Student: A tyrosine sits on a helix of this bacterial plasmid stabilization protein, in a site that mixes oily and charged side chains. A nanobody is being designed against that site.

The target: MVEIIYKPSFIDKYNGLEKDLQAEVLEKIELFKNPRNHRHLKVHKLHGRLRGRYSFSINYKYRIVFSYISKNQVRLLSIGDHDVYK

The starting nanobody: QVQLQESGGGLVQAGGSLRLSCAASGSDFSTYLWTWYRQAPGKQREWVATMFPSGGKNYASSVEGRFTLSRDNAKNTVYLQMNSLKPEDTAVYYCNLFNIIESYWGQGTQVTVSS

Folding the sequences together gives this model.
């Protein structure tokens, strides 16, 4: 199981989301804790200005950006749509 | 003020059934994770089952097929129906409500399964 560390800025972003999206975020984070779900969540490396970071899908529009602290520990950094890559 | 009450525990023979309730008051918790944990004496707390805001459900392998989650949103209550109980299911069962920002725990309810 992957341990989740929540960056304060991620918590602030989460708190500002609409309730339906908050619920989706919670569900996807819980699934992400089990590495067997990482393919379904489309976990992948990011490039360019986000080099060294990763993302996984919340839904067709939104993704979470994260970084690994260790093999089994990640820090969630931000939530966004396609702007998170820009 | 949020209040969280587990109930429905007791003593039952192996093969029997119990239904646990986790009732919450003080807010709308439809967007929270509702999780059951259990802890036997001298052991670490063990995850049992989670009800997602979507109504999706996930179970530990040790209880899958025997335990069933359900929810009554009007009563702000989640239930854990426990069937085919075994002595190894003996523990204090705890309900947890979680949404990243807040985490609430109940006091626990004792389940004892005799052989």

Numbering runs sequentially along each chain, not by an antibody scheme. How should I read the results?

Tutor: Every structure and binding effect here is a computed prediction, with no laboratory measurement behind it. Each variant is made from, and compared with, the best design so far, called the template.

Student: In the binder's CDR3, Phe98 only grazes the target's Tyr6 and Leu26. Is Phe98Arg an upgrade for binding?

Tutor: Yes, it's a predicted upgrade, and it becomes the template. Arg98 forms a salt bridge with target Glu30, which probably outweighs the nearby positive charge of target Lys33. Other contacts shift too: binder Ser54 gains a backbone hydrogen bond to target Glu27, while binder Asn99 trades its bond to target Tyr14 for packing against Leu26.

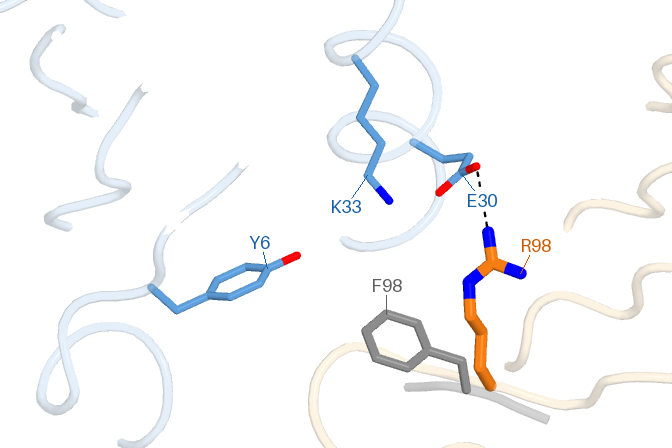
Phe98Arg, with the old side chain gray, the new one orange, and target Tyr6, Glu30 and Lys33 blue. Here and below, any dashes link polar atoms that lie close in one sampled model; only those that persist from model to model count as bonds in the text.

Student: Leu33 in CDR1 rests against target Leu26 and Glu30. Is binding preserved in the Leu33His variant?

Tutor: No, predicted binding is greatly reduced, and no reliable bound arrangement emerges. A polar ring may be a poor substitute for leucine against the target's oily Leu26.

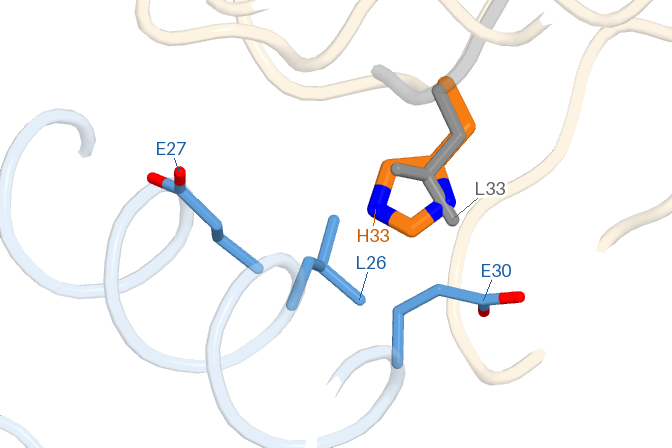
Leu33His beside target Leu26, Glu27 and Glu30.

Student: Asn58 in CDR2 has no consistent contact, while Ile100 in CDR3 meets target Tyr6, Tyr14 and Ile29. Does Asn58Leu/Ile100Leu disrupt association?

Tutor: No, modelled association is promoted, and both mutations are kept. Leu100 retains those partners and adds target Ile11 and Leu26, while binder Leu58 just brushes target Leu31. Leucine's shape may suit this hydrophobic pocket better, but neither mutation can be credited alone.

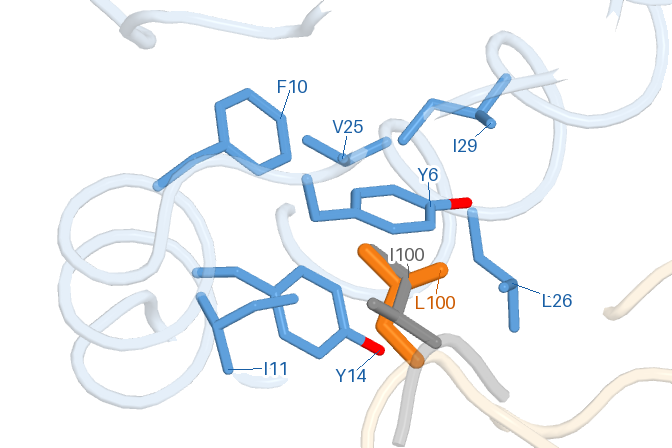
Ile100Leu among target Tyr6, Ile11, Tyr14, Leu26 and Ile29.

Student: So binder Leu100 now lies in that pocket. Up, down, or flat: binding after Leu100Tyr?

Tutor: Far down in the prediction, with no trustworthy placement on the target. Tyrosine's rigid ring is probably too bulky for the space.

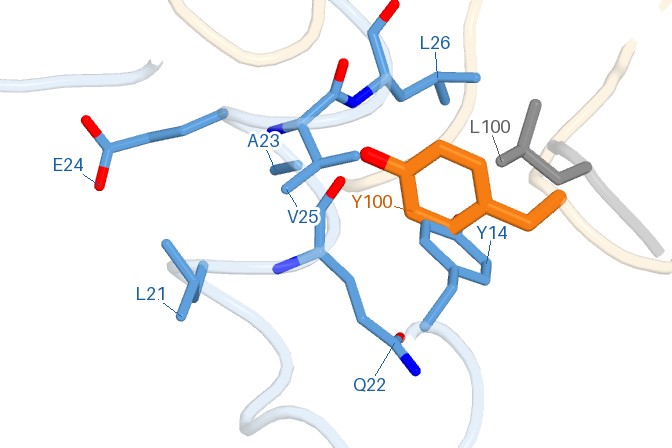
Leu100Tyr overlaid on the template's pose, near target Tyr14, Gln22, Val25 and Leu26.

Student: Thr31 in CDR1 touches target Lys19 and Ala23. Is Thr31Phe an upgrade over the template?

Tutor: Yes, it's a computed upgrade, and it carries forward. Phe31 lies against target Lys19 and Asp20. Charged residues have carbon stretches too, and a broad ring may cover them better than threonine does.

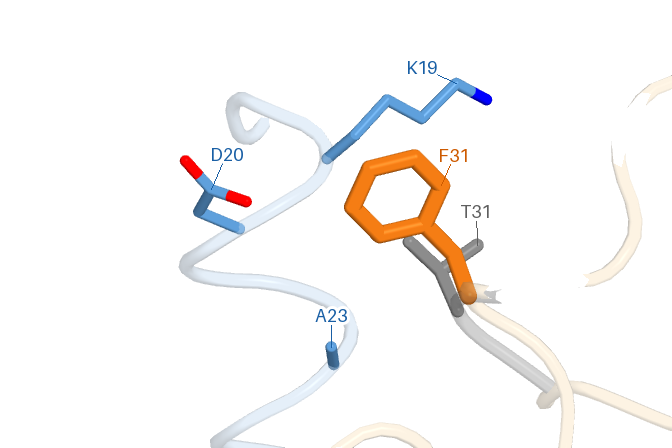
Thr31Phe beside target Lys19, Asp20 and Ala23.

Student: Binder Leu33 contacts target Leu26 and Glu30, and Phe52 in CDR2 contacts target Glu27, Glu30 and Leu31. Is binding preserved with Leu33Pro/Phe52Tyr?

Tutor: No, it's predicted to be reduced. Pro33 keeps only target Leu26, and Tyr52 meets target Leu26, Glu27 and Glu30. The binder also loses its Arg98 salt bridge and the contact between Leu100 and target Ile29. Those losses may explain the decline, though either mutation could cause them.

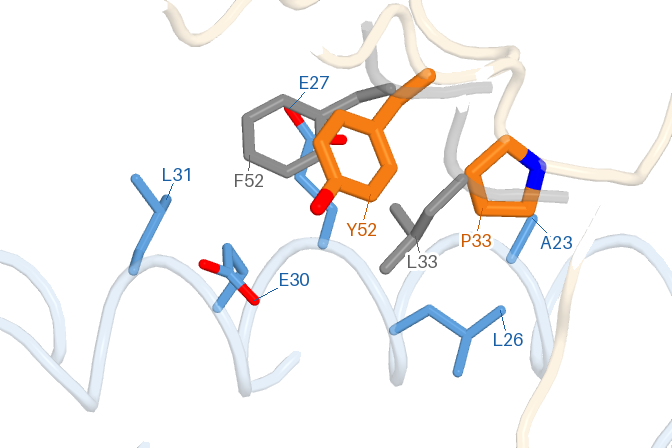
Leu33Pro/Phe52Tyr with target Leu26, Glu27, Glu30 and Leu31.

Student: Back to binder Leu100, surrounded by the target's tyrosines and aliphatic side chains. Does Leu100Glu disrupt association?

Tutor: Yes, modelled association is severely disrupted, leaving no dependable complex. Burying a carboxylate among oily residues would strip away its water with little in return.

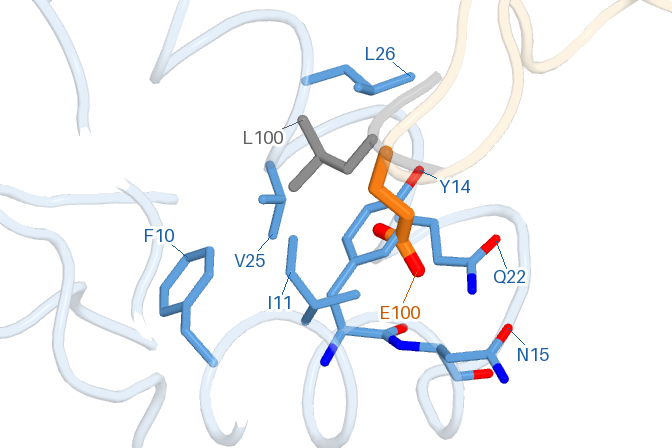
Leu100Glu overlaid on the template's pose, near target Phe10, Ile11, Tyr14 and Leu26.

Student: Ser54 in CDR2 hydrogen-bonds to target Glu27, and binder Leu100 occupies the pocket. Is binding up, down, or flat after Ser54Gly/Leu100Ala?

Tutor: Sharply down, by prediction, and the binder's position is uncertain. Glycine removes the hydroxyl and alanine would leave much of the pocket empty, so either or both could be responsible.

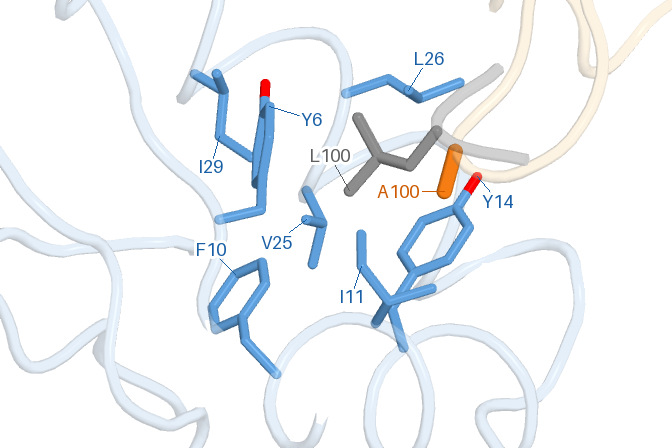
Leu100Ala overlaid on the template's pose, among target Tyr6, Ile11, Tyr14, Leu26 and Ile29.

Student: Binder Phe31 covers target Lys19 and Asp20, and Ser54 has its bond to target Glu27. Is Phe31Met/Ser54Asp an upgrade?

Tutor: No, it's a large predicted downgrade, without a credible bound structure. Aspartate would put a negative charge beside the target's Glu27, a plausible cause, although losing the binder's ring may matter too.

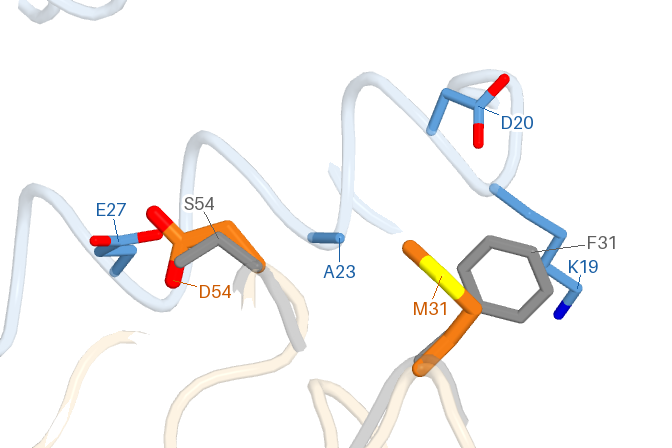
Phe31Met/Ser54Asp overlaid on the template's pose, with target Lys19, Asp20, Ala23 and Glu27.

Student: Binder Leu33 leans on target Leu26 and Glu30, and binder Arg98 pairs with that same glutamate. Does binding survive Leu33Phe/Arg98Glu?

Tutor: It's expected to be greatly reduced, and the new contacts can't be assigned reliably. Reversing the charge probably turns attraction to target Glu30 into repulsion, and the phenylalanine could add crowding.

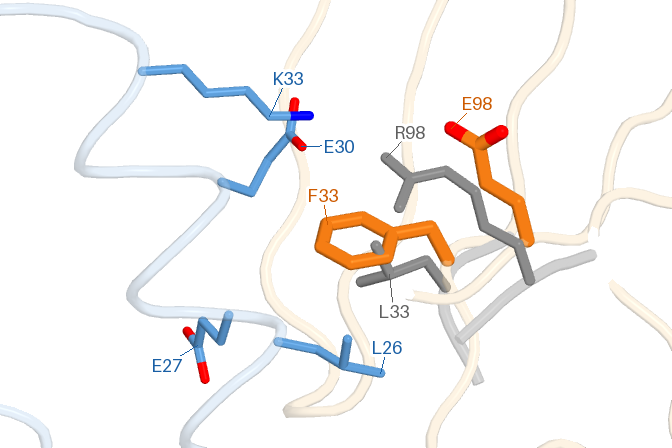
Leu33Phe/Arg98Glu with target Leu26, Glu27, Glu30 and Lys33.

Student: Asn99 in CDR3 sits against target Leu26. Does Asn99Tyr disrupt association?

Tutor: Yes, strongly, according to the prediction, which finds no convincing way to seat the binder. There may be too little room for a large ring right beside the binder's Leu100.

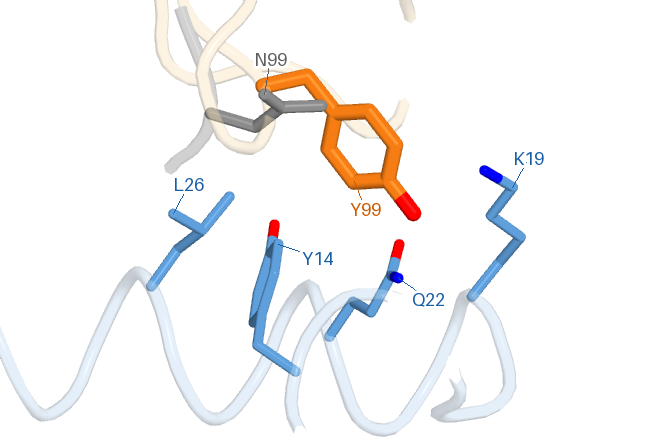
Asn99Tyr overlaid on the template's pose, near target Tyr14, Lys19, Gln22 and Leu26.

Student: Binder Leu100 touches target Tyr6, Ile11, Tyr14, Leu26 and Ile29. Up, down, or flat after Leu100Met?

Tutor: Predicted binding is far down. Met100 still reaches target Tyr6, Tyr14 and Leu26 and picks up Phe10, but loses Ile11 and Ile29. Being oily seems insufficient: the pocket appears to prefer a compact, branched side chain.

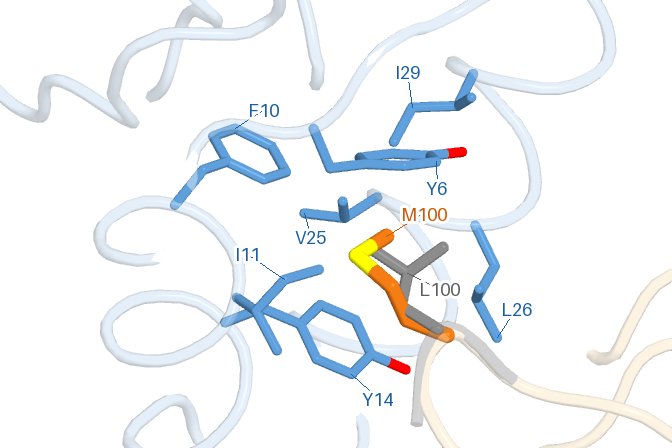
Leu100Met among target Tyr6, Phe10, Ile11, Tyr14, Leu26 and Ile29.

Student: Pro53 in CDR2 rests on target Ala23, and binder Arg98 bridges to target Glu30. Is Pro53Ile/Arg98Leu an upgrade?

Tutor: No, it's a steep computed downgrade. Ile53 still meets target Ala23, but Leu98 only skims target Glu30 and Lys33. The binder's Phe31 also loses target Asp20, and its Leu33 and Asn99 lose target Leu26. The missing salt bridge is a likely contributor, though replacing proline could also alter CDR2's shape.

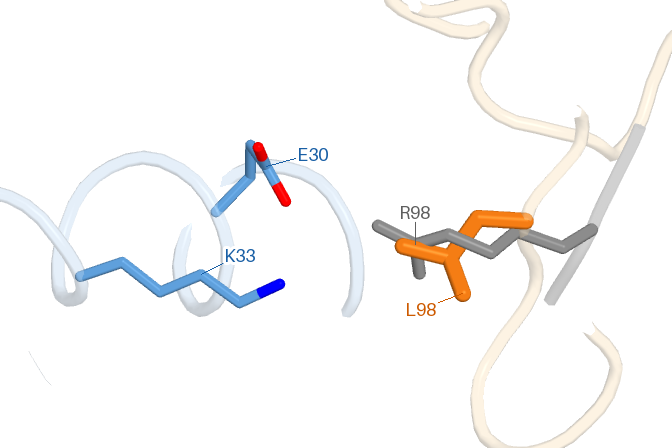
Arg98Leu beside target Glu30 and Lys33.

Student: Binder Ser54 bonds to target Glu27, while Ile101 in CDR3 lies against target Tyr14 and Asn15. Is binding preserved in Ser54Thr/Ile101Tyr?

Tutor: No, modelled binding is much reduced, with no clear bound geometry. Both mutations add bulk, but there are no reliable contacts to show which one matters.

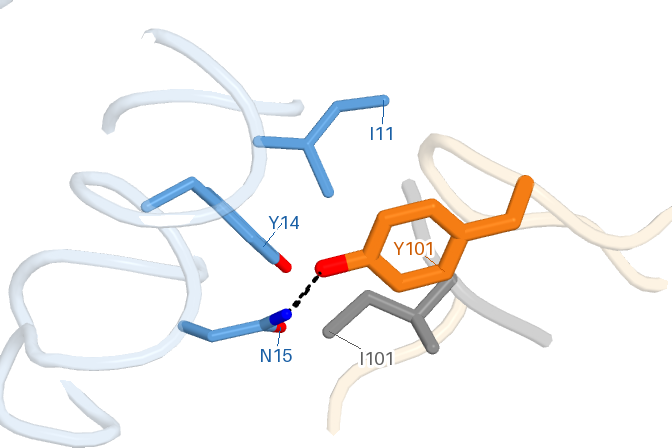
Ile101Tyr beside target Ile11, Tyr14 and Asn15.

Student: With binder Pro53 on target Ala23, and binder Ile101 on target Tyr14 and Asn15, does Pro53Ala/Ile101Asp disrupt association?

Tutor: No, predicted association is essentially unaffected, and the template stays. Ala53 makes only glancing contact with target Ala23, as does Asp101 with target Ile11 and Asn15. Binder Leu100 gains target Phe10, while binder Phe52 loses target Leu31. Close packing at the two mutated positions seems dispensable, at least in this pairing.

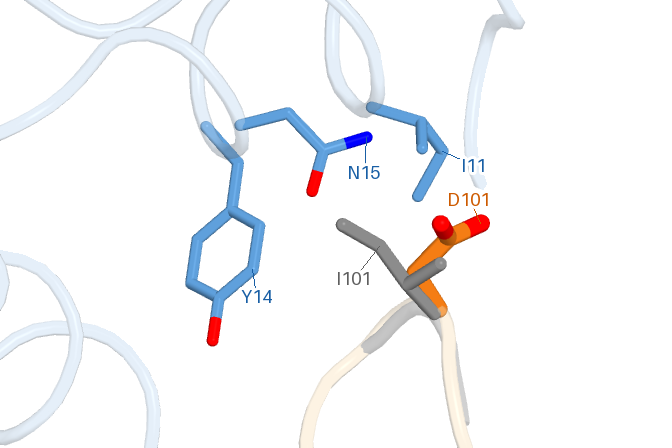
Ile101Asp beside target Ile11, Tyr14 and Asn15.

Student: Binder Phe52 spans target Glu27, Glu30 and Leu31. Up, down, or flat: binding after Phe52Met?

Tutor: Up, as computed, and the mutation joins the template. Met52 itself touches only target Glu27, but binder Pro53 now meets that glutamate too, and binder Ser54 adds a backbone hydrogen bond to it. The flexible side chain may let CDR2 settle more closely against the helix.

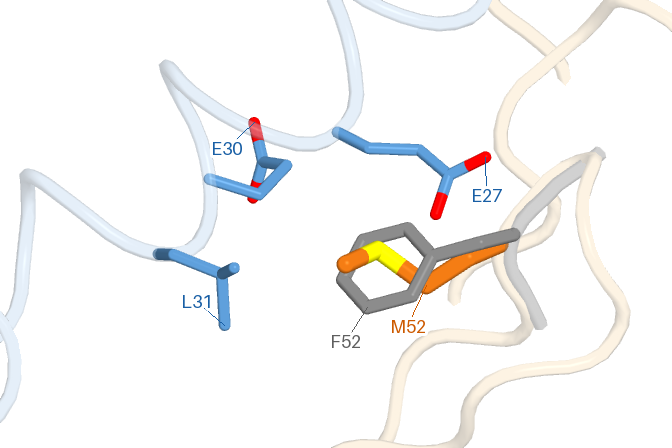
Phe52Met beside target Glu27, Glu30 and Leu31.

Student: Binder Leu33 contacts target Leu26 and Glu30, and binder Ile101 contacts target Tyr14 and Asn15. Is Leu33Met/Ile101Phe an upgrade?

Tutor: No, it's a major predicted downgrade. Met33 keeps the same partners, and Phe101 meets target Ile11 and Tyr14. However, the binder's Pro53, Asn99 and Leu100 lose target Glu27, Leu26 and Ile11, respectively. One or both mutations may nudge the loops out of position.

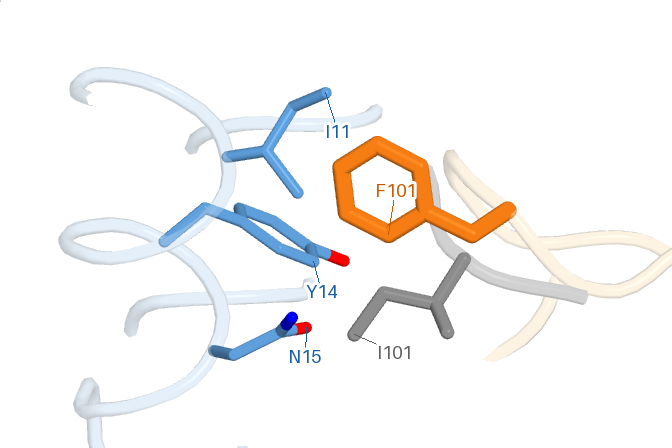
Ile101Phe beside target Ile11, Tyr14 and Asn15.

Student: Which design comes out best overall?

Tutor: The one carrying Thr31Phe/Phe52Met/Asn58Leu/Phe98Arg/Ile100Leu. Its predicted binding is far better than the starting design's, and its interface is modelled with confidence.

Its sequence: QVQLQESGGGLVQAGGSLRLSCAASGSDFSFYLWTWYRQAPGKQREWVATMMPSGGKLYASSVEGRFTLSRDNAKNTVYLQMNSLKPEDTAVYYCNLRNLIESYWGQGTQVTVSS

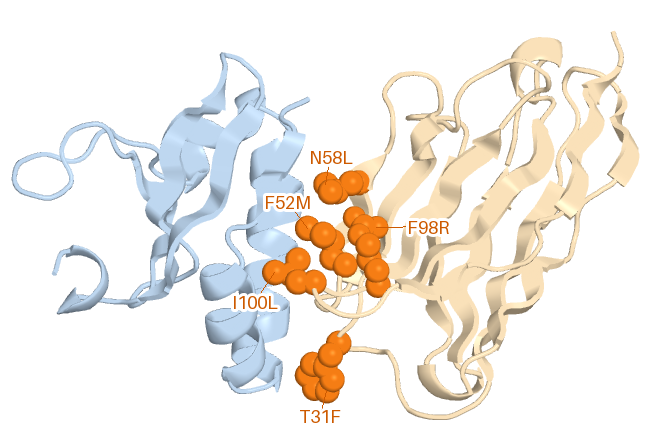
The whole final complex, with the target pale blue, the binder pale orange and the mutated side chains as orange spheres.

Student: So what does this target want from a binder?

Tutor: The predictions favor a branched hydrophobic residue at binder position 100, with leucine filling the pocket of target Tyr6, Phe10, Ile11, Tyr14, Leu26 and Ile29. They also favor arginine at 98, paired with target Glu30. Around these, the preferred binder has Leu33 and a small Asn99 against target Leu26, and an aromatic Phe31 over target Lys19 and Asp20. In CDR2, flexible Met52 and hydrogen-bonding Ser54 engage target Glu27.

The predictions argue against tyrosine, glutamate or methionine at binder position 100, histidine at 33 and tyrosine at 99. Variants that replace the binder's Arg98 or Ser54, or put an aromatic ring at 101, also fare badly, although that evidence comes only from paired mutations. Binder positions 53 and 101 tolerate alanine and aspartate together, so they appear to carry less of the interface.